Mutating a nanobody against a plasmid stabilization system protein

The target was a plasmid stabilization system protein from a termite gut metagenome.

Target sequence: MVVEWSDVAKDDLKQITRYLENNWSAKVVNKFARNMDKEVDRITLFPCAFPVVHRKKDVRSCDVRRCVVSKINSIYYSVKENTILILAIIDNRQSSSPYT

Starting nanobody, numbered sequentially along the chain: EVQLLESGGGEVQPGGSLRLSCAASGFTVGTSAMSWYRQAPGKQREWVSVISGSGRTSYAESVKGRFTISRDNAKNTLYLQMSSLRAEDTAVYYCAKYGSVLTGDFGTYWGQGTLVTVKP

All structures and outcomes described here were predicted by computation, and none was measured in an experiment.

The first step was S52K, in the binder's CDR2, where the serine rested against target D41 and L45. With the lysine in place, binding was expected to decrease relative to the starting design, which remained the incumbent, or best design so far. The variant could not be placed reliably on the target, so its contacts were unknown. A lysine near an aspartate might promise a salt bridge, but the long side chain may have lacked room.

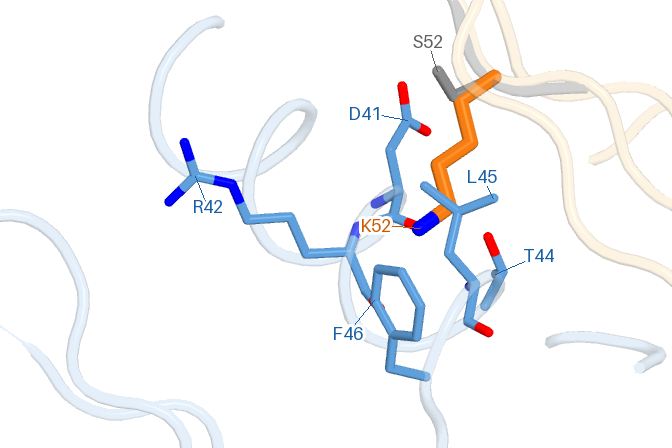
S52K laid onto the earlier design's pose, with the old side chain in gray, the new one in orange, and target D41, R42, T44, L45 and F46 in blue. In every panel, a dashed line is a polar contact in that particular model; only those that persist from model to model count as bonds in the text.

Y98L changed a CDR3 tyrosine that touched target M1, V2, V3 and T44 and hydrogen-bonded to the backbone of M1. This variant was predicted to bind more loosely than the incumbent and was dropped. Its position on the target was uncertain. Leucine has neither the hydroxyl nor the broad ring of tyrosine, so it probably held the target's N-terminus less well.

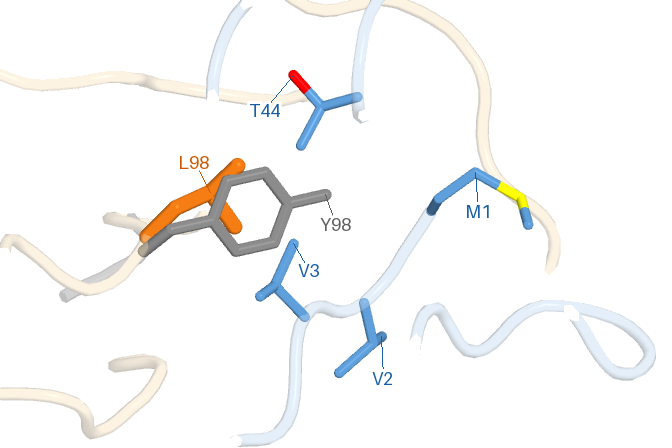
Y98L beside target M1, V2, V3 and T44.

L102A shortened a CDR3 leucine that lay against N30, A33 and R34 on a target helix, with its backbone hydrogen-bonded to target D37. The mutation hurt predicted binding, and the leucine stayed. No dependable structure emerged. Alanine could in principle keep the backbone bond, which suggested that the side chain's own contact with the helix mattered.

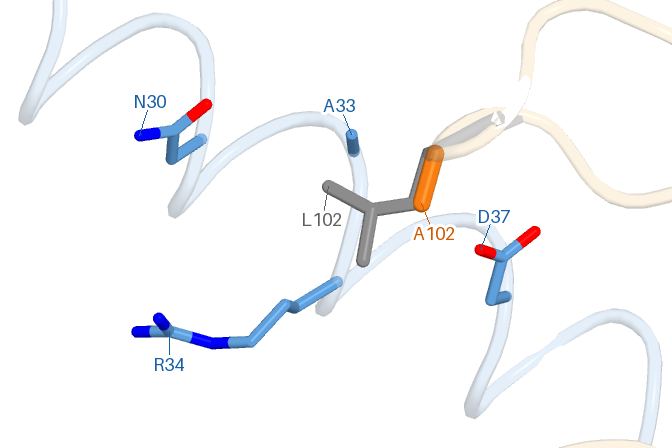
L102A with target N30, A33, R34 and D37.

V50W put tryptophan in place of a CDR2 valine that touched target L45. It made for a worse predicted binder and was set aside. The modelled complex was too uncertain to interpret, though a large, rigid ring may not have fitted where the valine sat.

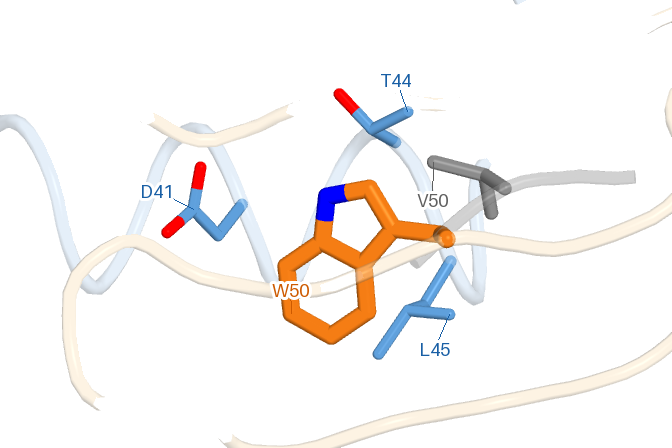
V50W near target D41, T44 and L45.

S52Y returned to the binder serine beside target D41 and L45. Compared with the incumbent, it produced looser computed binding and was not kept. There was no trustworthy pose to inspect, but tyrosine, like lysine, is much larger than serine, so crowding was a plausible cause.

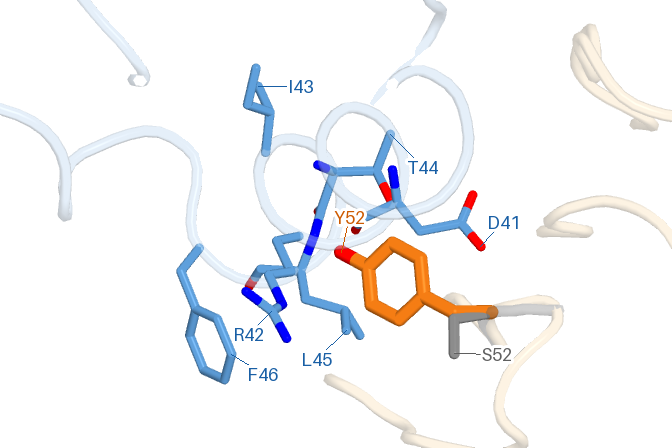
S52Y laid onto the earlier design's pose, with target residues D41 through F46.

S52N gave the same serine's place, against target D41 and L45, to a modestly larger polar residue. Binding was expected to fall relative to the incumbent, so the serine remained. The new contacts could not be established. Since charged, aromatic and amide replacements all added size and all lost ground, the position seemed to favor a very small side chain.

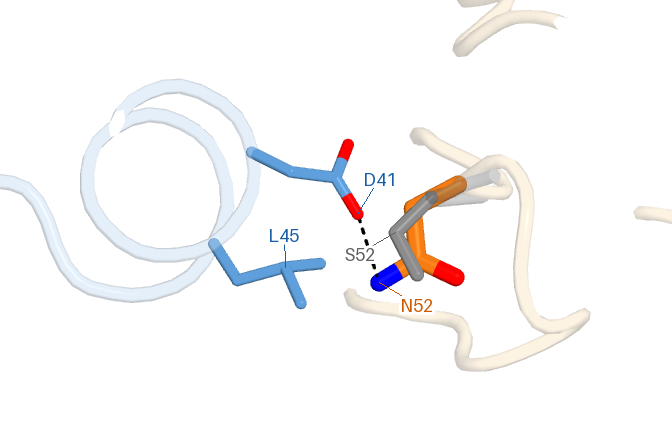
S52N next to target D41 and L45.

T57L altered a CDR2 threonine that only grazed target L45. The variant was predicted to hold the target more loosely and was discarded. It had no reliable placement, and the threonine's faint contact did not explain the loss.

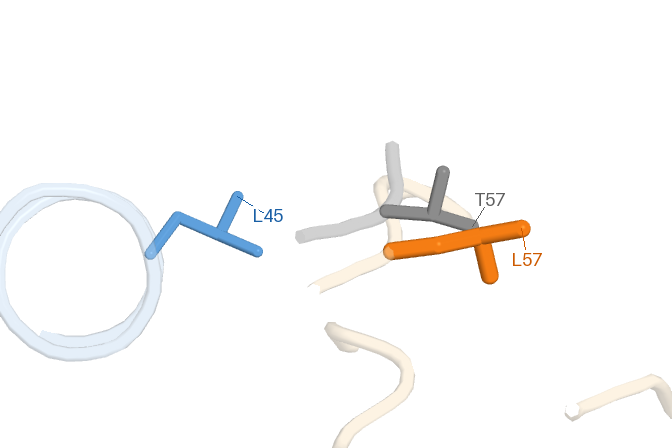
T57L and target L45.

V101L lengthened a CDR3 valine nestled among target W5, L13, A33, M36 and D37, with a backbone hydrogen bond to D37. The change hurt modelled binding, and the incumbent stood. Where the leucine would sit remained unclear. Both residues are hydrophobic, so shape was the likelier problem: a pocket that suited valine may not have accepted an extra carbon and a different branch point.

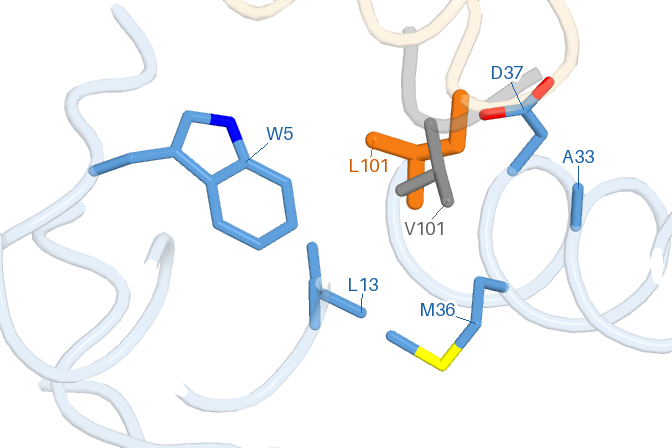
V101L among target W5, L13, A33, M36 and D37.

G53K added a side chain to a CDR2 glycine whose backbone hydrogen-bonded to target D41. This made for a poorer binder in the prediction, and the glycine was retained. No convincing complex was obtained. Any attraction to the target's nearby aspartates may have been outweighed by crowding or by a change in loop shape.

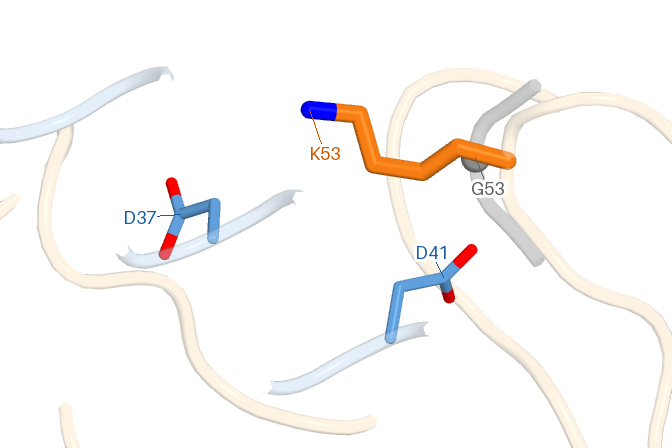
G53K near target D37 and D41.

S58I replaced a CDR2 serine in marginal contact with target L45. Set against the incumbent, it produced weaker predicted binding and was left behind. The pose was unreliable and the old contact offered little explanation, but being near a target leucine was evidently not enough to make isoleucine useful.

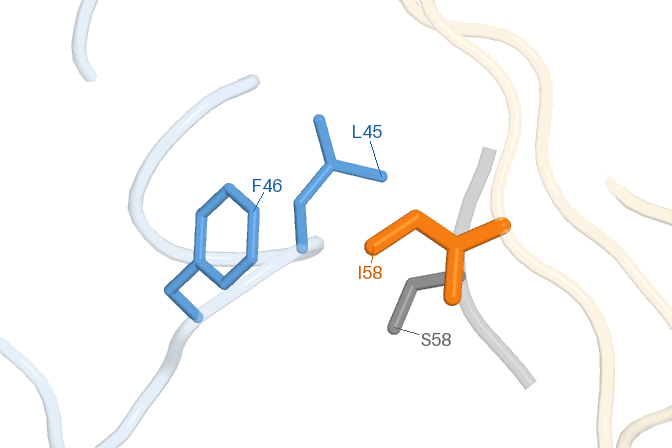
S58I beside target L45 and F46.

G53Y placed an aromatic ring on the binder glycine whose backbone bonded to target D41. Binding was expected to decrease, and the incumbent was unchanged. This variant also lacked a well-defined position. Two chemically different replacements had fared alike, consistent with a need for glycine's small size or its unusual backbone freedom.

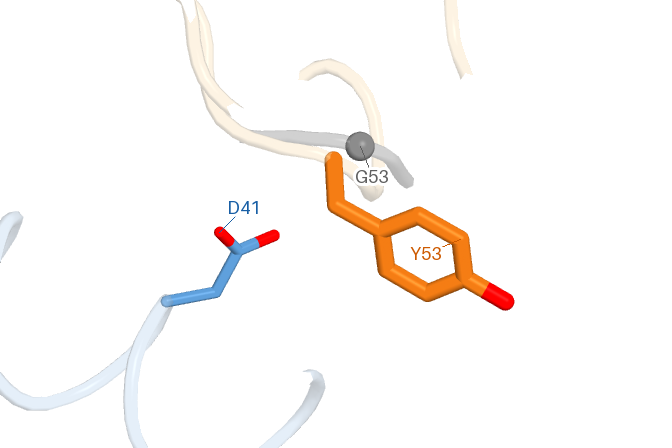
G53Y with target D41.

V50M exchanged the binder valine next to target L45 for a longer, flexible hydrophobic residue. It was predicted to bind less tightly and was not carried forward. Its contacts could not be read with confidence. Taken with V50W, the result suggested that valine's compact, branched shape mattered as well as its hydrophobicity.

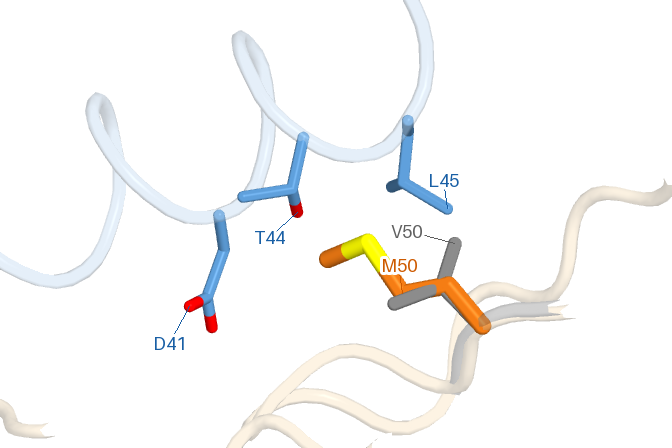
V50M laid onto the earlier design's pose, with target D41, T44 and L45.

A33L enlarged the binder's own A33, a CDR1 residue that scarcely reached target D41 and T44. The mutation helped predicted binding greatly, and the variant became the incumbent. The leucine now pressed against both target residues, while binder Y98 lost its packing contact with target M1. The likely explanation was that leucine filled a gap against the target helix. Even polar residues such as aspartate and threonine have carbon atoms for a hydrophobic side chain to lean on.

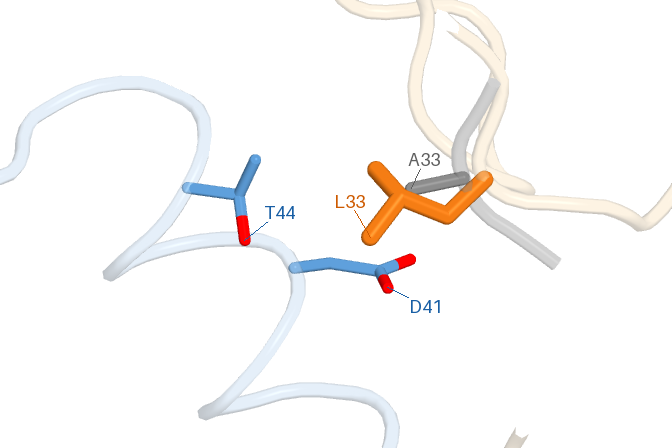
A33L facing target D41 and T44.

F106L, made on the incumbent carrying A33L, changed a CDR3 phenylalanine that contacted target W5, K10 and L13. It made for a better predicted binder and was kept. The leucine still met target W5 and L13, but not K10. Elsewhere, binder Y98 regained its packing with target M1, binder S100 gained a hydrogen bond to target D37, and binder V101 lost its packing against D37. The smaller side chain may have let CDR3 settle more comfortably, although the benefit could not be assigned to any one contact.

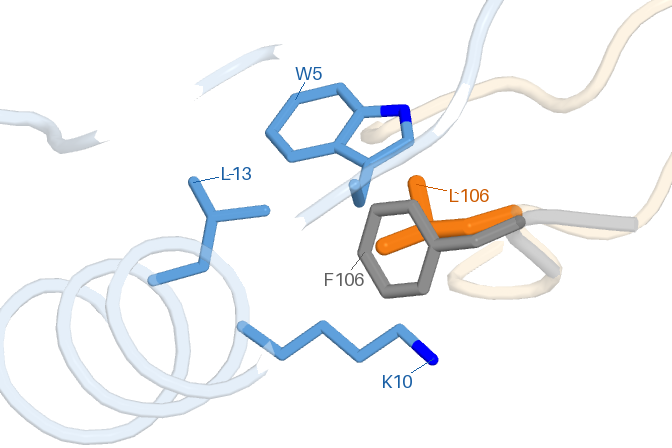
F106L with target W5, K10 and L13.

S100H, made on the incumbent carrying A33L and F106L, replaced the CDR3 serine that hydrogen-bonded to target D37. It produced far looser computed binding and was rejected. The histidine touched target D37 without forming the hydrogen bond, and binder V101 resumed packing against that aspartate. Trading a well-placed hydroxyl for a bulky ring probably left the target's carboxylate less well satisfied, a cost that the added contact did not repay.

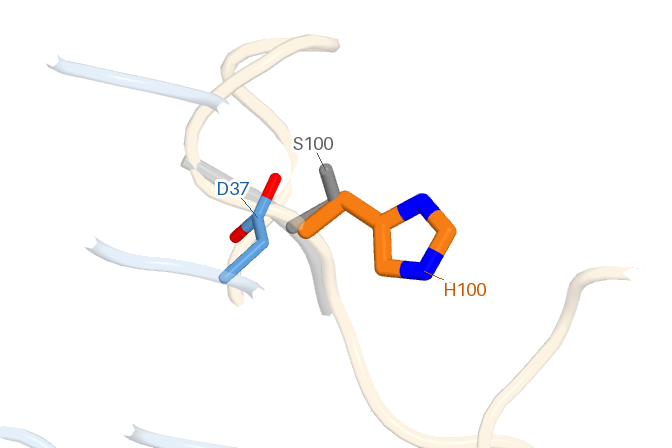
S100H beside target D37.

R56M, made on the same incumbent, changed a CDR2 arginine that lay against target L45 and F46. With methionine there, binding was expected to increase, and this variant became the incumbent. The methionine touched the same residues, so the contacts alone did not explain the gain. An uncharged side chain plausibly suited that hydrophobic patch better. The arginine had also been close to target R42 in the starting design, so relief of charge repulsion may have contributed.

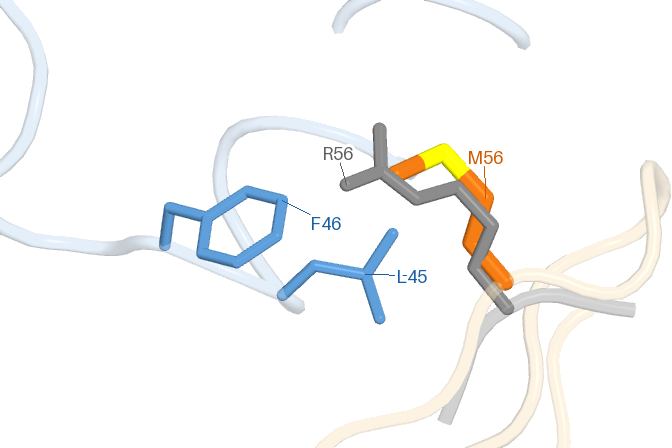
R56M against target L45 and F46.

The best design overall carried A33L, F106L and R56M. It was predicted to bind far better than the start, and its interface was modelled with confidence.

Final sequence: EVQLLESGGGEVQPGGSLRLSCAASGFTVGTSLMSWYRQAPGKQREWVSVISGSGMTSYAESVKGRFTISRDNAKNTLYLQMSSLRAEDTAVYYCAKYGSVLTGDLGTYWGQGTLVTVKP

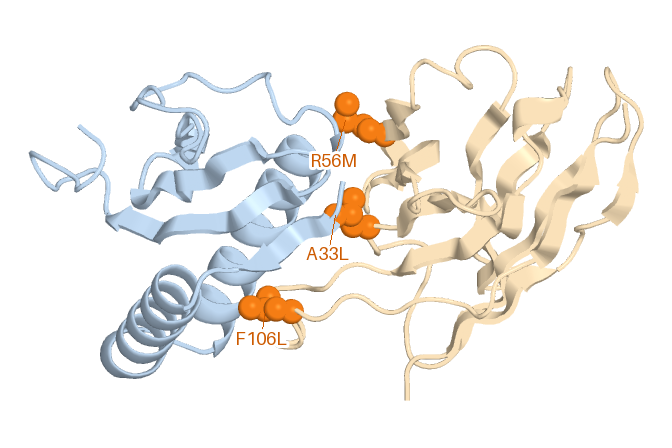
The whole final complex, with the target in pale blue, the binder in pale orange, and the side chains changed by A33L, F106L and R56M as orange spheres.

Taken together, the predictions favored a binder that combined well-fitted hydrophobic side chains with hydrogen bonds to target D37 and D41. In CDR3, that meant a compact V101 among target W5, L13, A33 and M36, and L102 along target N30, A33 and R34. Leucine was preferred to phenylalanine at binder position 106, where it contacted target W5 in the final model. Target D37 took hydrogen bonds from binder S100 and the backbones of binder V101 and L102. At the target's N-terminus, binder Y98 supplied a ring and a hydrogen bond, while the binder's framework Y37, which was never varied, bonded to the backbone of target M1 and V2.

Around target D41, T44, L45 and F46, the predictions favored leucine over alanine at binder position 33 and methionine over arginine at 56. The other contacting residues of the binder's CDR2 were best left small: V50 and S52 against target L45, G53 with its backbone bond to target D41, and S58, which hydrogen-bonded to the backbone of target L45 in the final model. The predictions argued against adding bulk at binder positions 50, 52, 53, 57, 58, 100 and 101, against trimming binder Y98 or L102, and against introducing lysine merely because a target aspartate was near. Among the mutations tried, extra size improved predicted binding only at binder position 33, where there appeared to be a gap to fill.